# A helical minibinder against a Rieske domain

A phenylalanine stands on a surface loop of this archaeal Rieske domain-containing protein, in a nonpolar patch with a methionine, a proline and neighboring leucines. An 84-residue minibinder covers the patch with its second and third helices, while its first helix lies against nearby strands.

Target sequence: MRWIKTVNITDIKNEEIFSLDLEGREMMLIKKNTEVFALDRICTHERADLSMGFLNEDSVTCPLHLSQFEFETGKALNPPAEGSLKSYKVKIEENVIYVLVD

Starting binder: NDDILDRHRTKPGQVREYRRKKRKNKEIREHNRRRIRELREALKGAGGARAKAIRKYIRAIQNFLKKVKKRMKRERAAMRALLQ

Modelled complex:
Amino acid sequence: MRWIKTVNITDIKNEEIFSLDLEGREMMLIKKNTEVFALDRICTHERADLSMGFLNEDSVTCPLHLSQFEFETGKALNPPAEGSLKSYKVKIEENVIYVLVD
Amino acid sequence: NDDILDRHRTKPGQVREYRRKKRKNKEIREHNRRRIRELREALKGAGGARAKAIRKYIRAIQNFLKKVKKRMKRERAAMRALLQ
């Protein structure tokens, strides 16, 4: 496992879903106030791109089937999606966002 | 990592990102319009609780499509301003 440098926290707007490809991993970063969450970007049901969805208070809504995924844990909150998104550990050092990957 | 921000820092990158989002939004709209058509067909043979559930889902999709349309309008306006 290793920390990979991504972007500066100031590169992401509050309540933005920031899409990125990190070493072949289709990921997204979600900024809520001072917190940043890192998740798989591809929905577990029909491989929808969740960066094209909409944020709720604690979840992201899939644009193709409207299932919601809790962005802190990746947990699917309602059908038709049942599988969780992978959630990645995040650290911020000197305003730089790092993501822990295998 | 510098390439991660190209679509946010440069005008050509921002244009490419706009085109990608425009294409994705169109696909999302067409997919969900098709789902509404299928649900309306299913409604013809449904009654009771099933019909109520189908109508509720159709309304949720319609509300979602309104959000997509508003987003596309905002993104188009932002791109026009960038290219001024």

All structures and binding outcomes here come from computation, and none has been measured. Mutations are always in the binder, and each mutant is compared with the baseline, the best design so far.

## Helix 3 and the target's Met52–Phe54 loop

R76G removes a helix 3 arginine that has no lasting contact with the target. Against the baseline, predicted binding is equivalent. Gly76 makes no steady contact either, and although binder Lys24 gains a salt bridge to target Asp49, the position seems to matter little. The baseline stays.

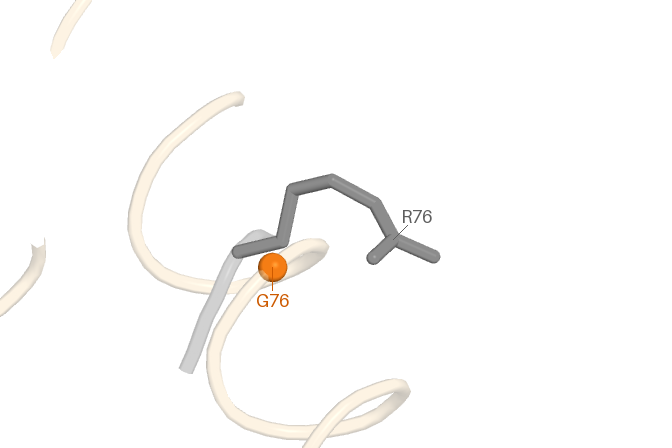
R76G, with no target residue near enough to draw; close-ups show the old side chain in gray, the new in orange and target residues in blue. These views use one predicted model apiece and draw its polar contacts as dashes; the description keeps to bonds found in a majority of the models.

R71Q replaces an arginine that hydrogen-bonds to the backbone of target Met52 and Gly53 and rests against Met52 and Phe54. The mutant is predicted to be a far poorer binder than the baseline. It has no reliable placement, perhaps because the shorter, neutral glutamine cannot reach the same backbone atoms.

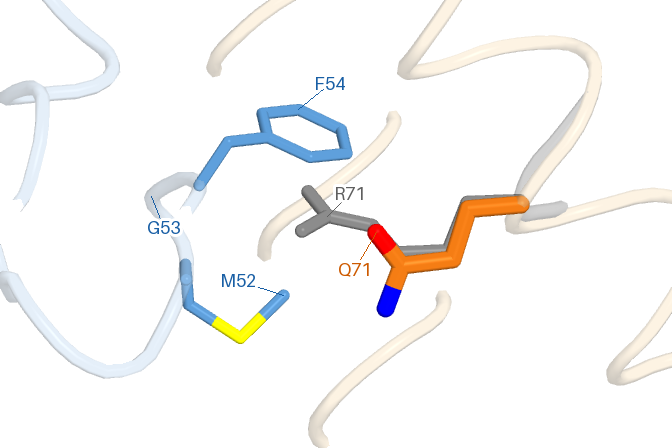
R71Q laid onto the earlier pose, with target Met52, Gly53 and Phe54.

## The strand face and the Phe54 patch

H8L and V68L change a helix 1 histidine lying on target Phe18 and a helix 3 valine lying on target Phe54. In this mutant, modelled binding is enhanced, and it becomes the baseline. Leu8 meets target Val7, Asp11 and Phe18, while Leu68 only grazes target Phe54. Binder Leu5 leaves target Val7 and Asp11, and binder Arg71 stops packing against target Met52. Broader nonpolar coverage by Leu8 may help, but neither mutation is isolated.

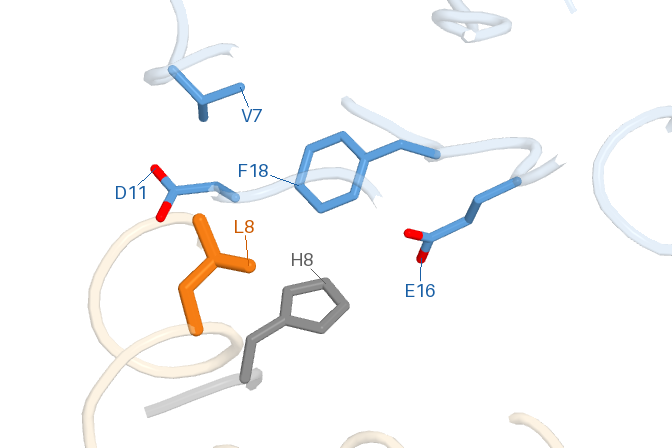
H8L beside target Val7, Asp11, Glu16 and Phe18.

F64Y adds a hydroxyl to the helix 3 ring nestled among target Phe54, Pro63 and Leu66. Relative to the baseline, computed binding is far weaker. No dependable complex emerges. This nonpolar hollow probably lacks the room or the hydrogen-bond partner that a buried hydroxyl needs.

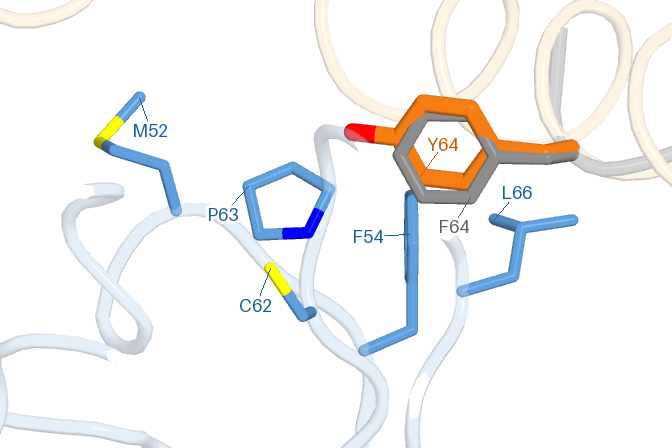
F64Y on the earlier pose, among target Met52, Phe54, Cys62, Pro63 and Leu66.

L8H and K24A replace the leucine touching target Val7, Asp11 and Phe18 and a helix 2 lysine touching target Met52. The result is expected to bind on par with the baseline, which stands. His8 contacts only target Phe18, and Ala24 still reaches target Met52. Both effects may be small, or they may cancel.

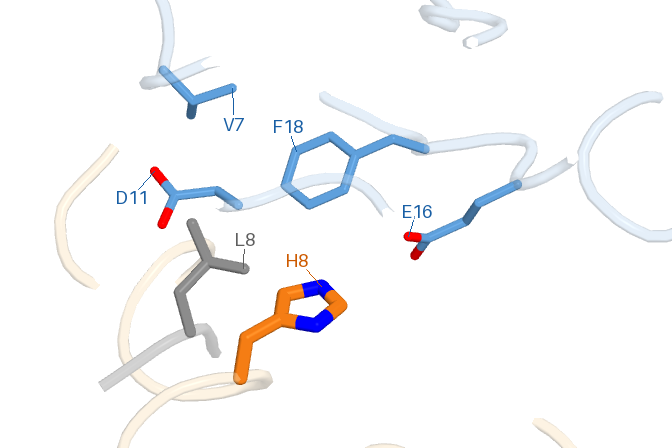
L8H with target Val7, Asp11, Glu16 and Phe18.

K21Y and K67Y put rings in place of two lysines, one on helix 2 against target Met52 and one on helix 3 against target Phe54. Predicted binding is greatly diminished. The binder's position becomes uncertain, so contacts cannot show which tyrosine is responsible.

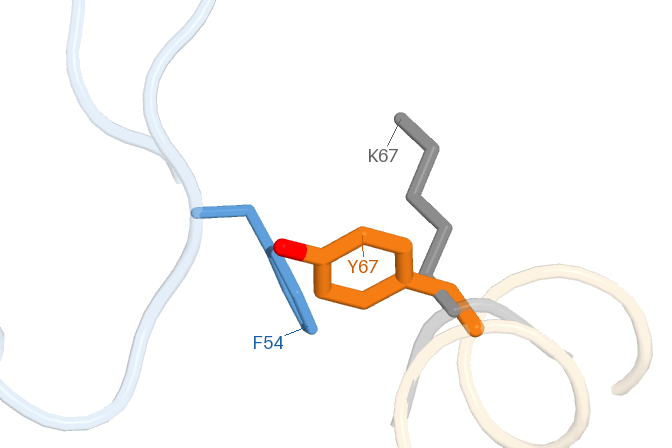
K67Y from the double mutant, overlaid on the earlier pose beside target Phe54.

K67Y alone changes only the lysine lying along target Phe54. Compared with the baseline, modelled binding is far weaker. Again there is no trustworthy placement, so this mutation suffices for a large loss, and the effect of K21Y remains unknown. A flexible lysine may fit along the target's ring where a rigid tyrosine cannot.

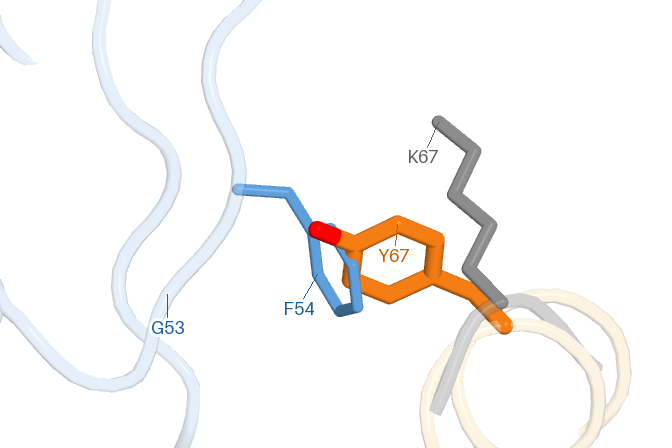
K67Y on the earlier pose, with target Gly53 and Phe54.

## Helix 2 and the target's Pro63–Leu66 loop

N32H replaces a helix 2 asparagine that hydrogen-bonds to the backbone of target Pro63. This is predicted to make a better binder, and it becomes the baseline. His32 keeps the bond and adds packing against target Leu64 and Leu66, although binder Leu8 loses target Val7. The imidazole likely helps by combining a hydrogen-bond donor with a flat surface for the leucines.

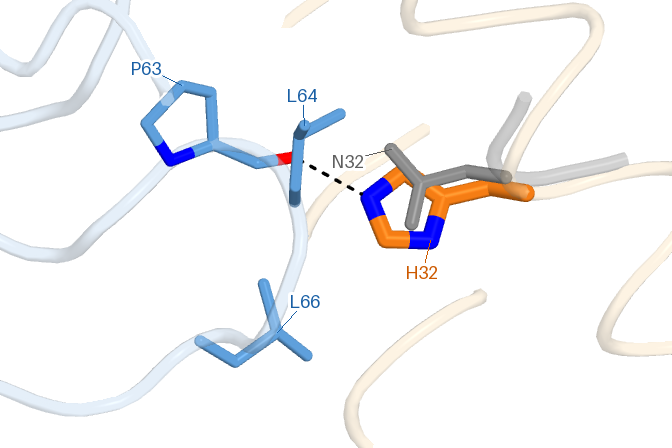
N32H beside target Pro63, Leu64 and Leu66.

H31Q and R71V alter two backbone-binding residues. His31 on helix 2 bonds to and leans on target Leu64, while Arg71 bonds to target Met52 and Gly53 and touches Phe54. Computed binding is sharply diminished, with no well-defined complex. Valine's side chain cannot hydrogen-bond, which fits the R71Q result, but H31Q may also contribute.

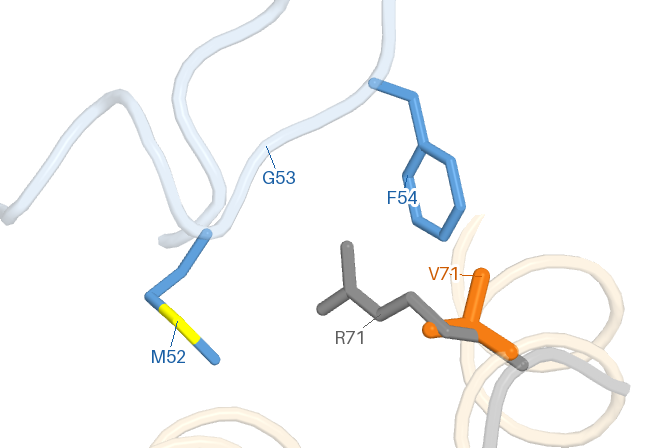
R71V overlaid on the earlier pose, with target Met52, Gly53 and Phe54.

## Around target Phe18 and Met52

L8M and K24N change the leucine on target Asp11 and Phe18 and the lysine that now pairs with target Asp49 while touching Met52. Against the baseline, predicted binding is far weaker. The mutant cannot be placed reliably. Losing the salt bridge is a doubtful explanation, since Ala24 is tolerated in an earlier pair. Asparagine's low helix propensity or methionine's flexibility could matter instead.

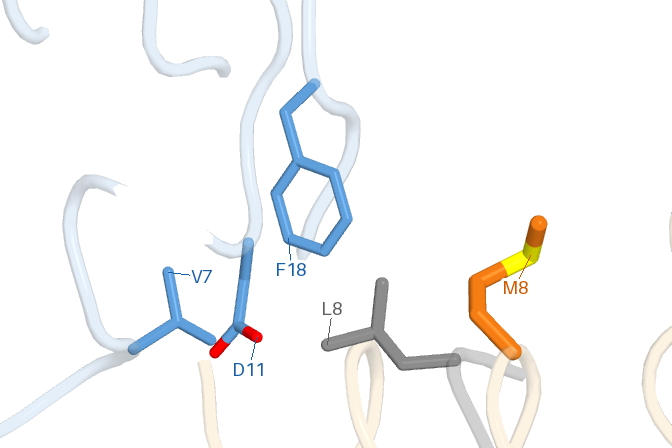
L8M on the earlier pose, near target Val7, Asp11 and Phe18.

N1S and L68Y alter two faint contacts, the binder's N-terminal residue with target Asp21 and Leu68 with target Phe54. The mutant is expected to be a much poorer binder than the baseline. Its binding geometry is unresolved. Tyrosine may crowd a space that accepts valine or leucine, though it is not tested alone.

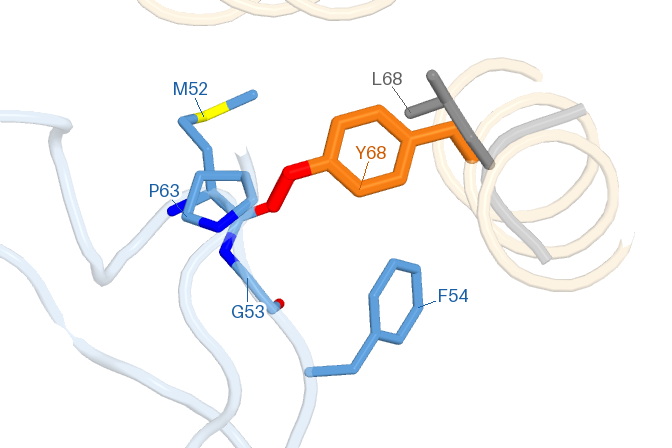
L68Y with target Met52, Gly53, Phe54 and Pro63.

V15I and K24A change a helix 2 valine without steady target contact and the lysine that meets target Asp49 and Met52. Modelled binding is enhanced, and both mutations enter the baseline. Ile15 has no steady contact either, and Ala24 keeps target Met52 while giving up the salt bridge. The contacts do not explain the gain. Alanine may stabilize the helix, or isoleucine may improve the binder's own packing.

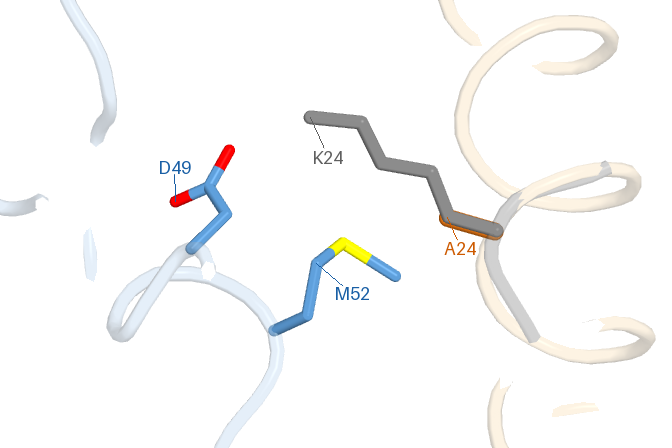
K24A beside target Asp49 and Met52.

## Across the loops and strands

N25D and H31F replace a helix 2 asparagine that brushes target Met52 and the histidine that packs against target Leu64 and bonds to its backbone. Versus the baseline, computed binding is far weaker, and no convincing arrangement is found. Phenylalanine cannot make that bond, and Asp25 adds negative charge to a helix that passes target Asp49. Either could be costly.

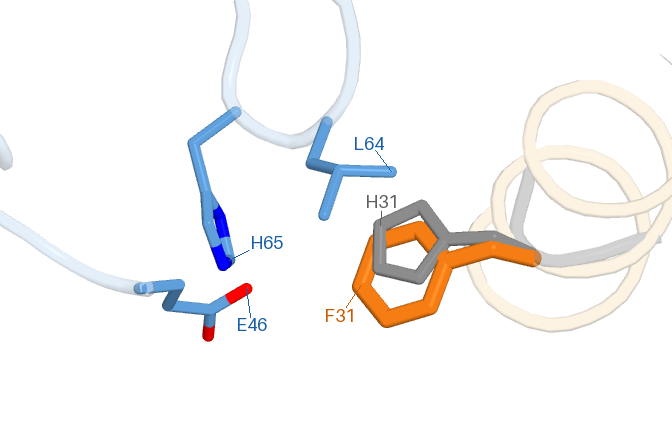
H31F on the earlier pose, with target Glu46, Leu64 and His65.

R9P replaces a helix 1 arginine that forms a salt bridge with target Asp11. The prediction is a far poorer binder than the baseline. Pro9 makes no lasting contact, binder Ile4 loses target Phe18 and Leu20, and binder Arg7 loses a hydrogen bond to target Ser19. Proline lacks the backbone NH a helix needs, so these wider losses suggest that helix 1 is distorted.

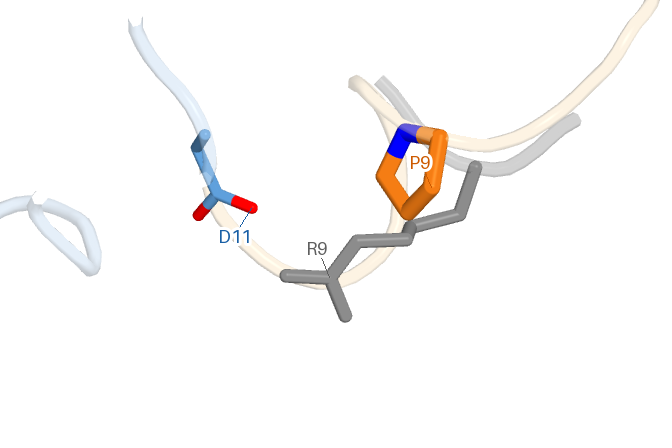
R9P beside target Asp11.

F64L and K67I change the ring among target Phe54, Pro63 and Leu66 and the lysine beside target Phe54. Predicted binding is greatly diminished. Both new residues touch target Phe54, as binder Leu68 now does, but binder Leu64 keeps target Leu66 and misses Pro63. Binder His32 also loses target Leu66, and binder Tyr57 loses its bond to the backbone of target His65. The ring may seat the binder against this loop, although K67I could share the blame.

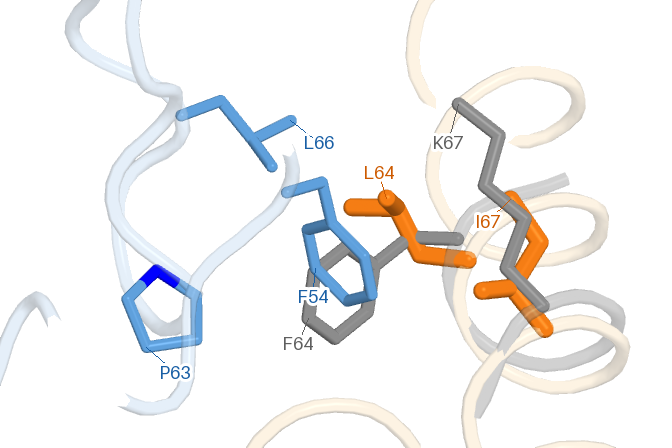
F64L and K67I with target Phe54, Pro63 and Leu66.

L8D and R35L replace the leucine on target Asp11 and Phe18 and a helix 2 arginine bonded to the backbone of target Leu64. Against the baseline, modelled binding is far weaker. There is no reliable complex to inspect. Asp8 would bring like charge near target Asp11, and Leu35 cannot make arginine's hydrogen bond, so both are plausible causes.

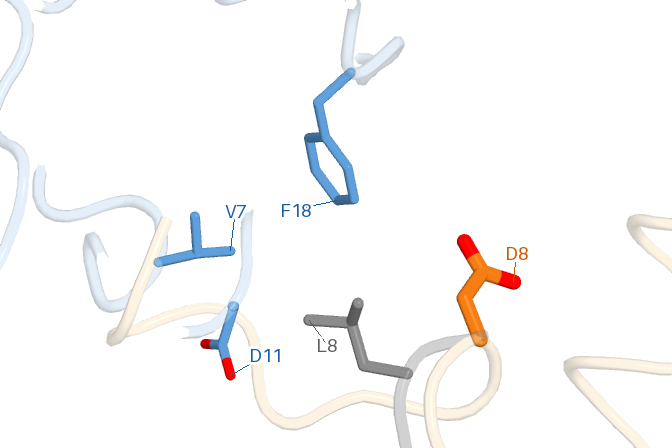
L8D on the earlier pose, with target Val7, Asp11 and Phe18.

## The whole interface

The best design carries H8L, V15I, K24A, N32H and V68L, and is predicted to bind far better than the start.

Its sequence: NDDILDRLRTKPGQIREYRRKKRANKEIREHHRRRIRELREALKGAGGARAKAIRKYIRAIQNFLKKLKKRMKRERAAMRALLQ

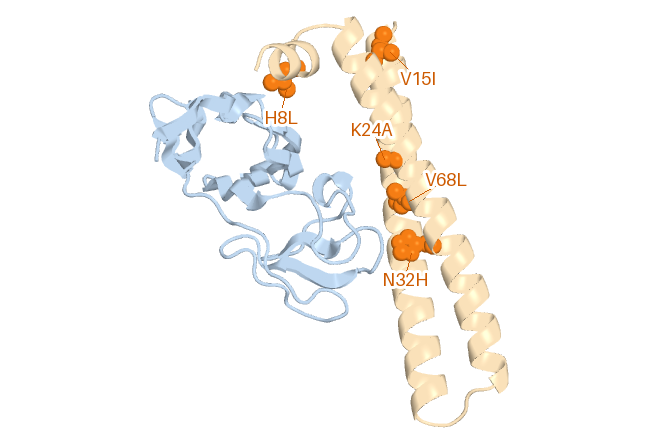
The final complex, with the target pale blue, the binder pale orange and side chains that differ from the start as orange spheres.

The predictions favor nonpolar packing around target Phe54 and Pro63, bordered by hydrogen bonds to loop backbone. On binder helix 3, single mutants support phenylalanine at 64, a slender lysine at 67 and arginine's long reach at 71. On helix 2, histidine at 32 supplies both a bond and packing. Binder His31, Arg35 and Tyr57 add backbone bonds, and Ile28 covers target Met52 and Pro63, though none of these four is tested alone. Alanine suffices at binder position 24, without a salt bridge.

Against the strands, the predictions favor an intact helix 1, with binder Ile4 and Leu8 on target Phe18 and binder Arg9 paired with target Asp11. They disfavor proline at binder position 9, tyrosine at 64 or 67 and a shorter side chain at 71. On the less certain evidence of paired mutations, they also argue against tyrosine at 68, an acid at 8 and replacing His31.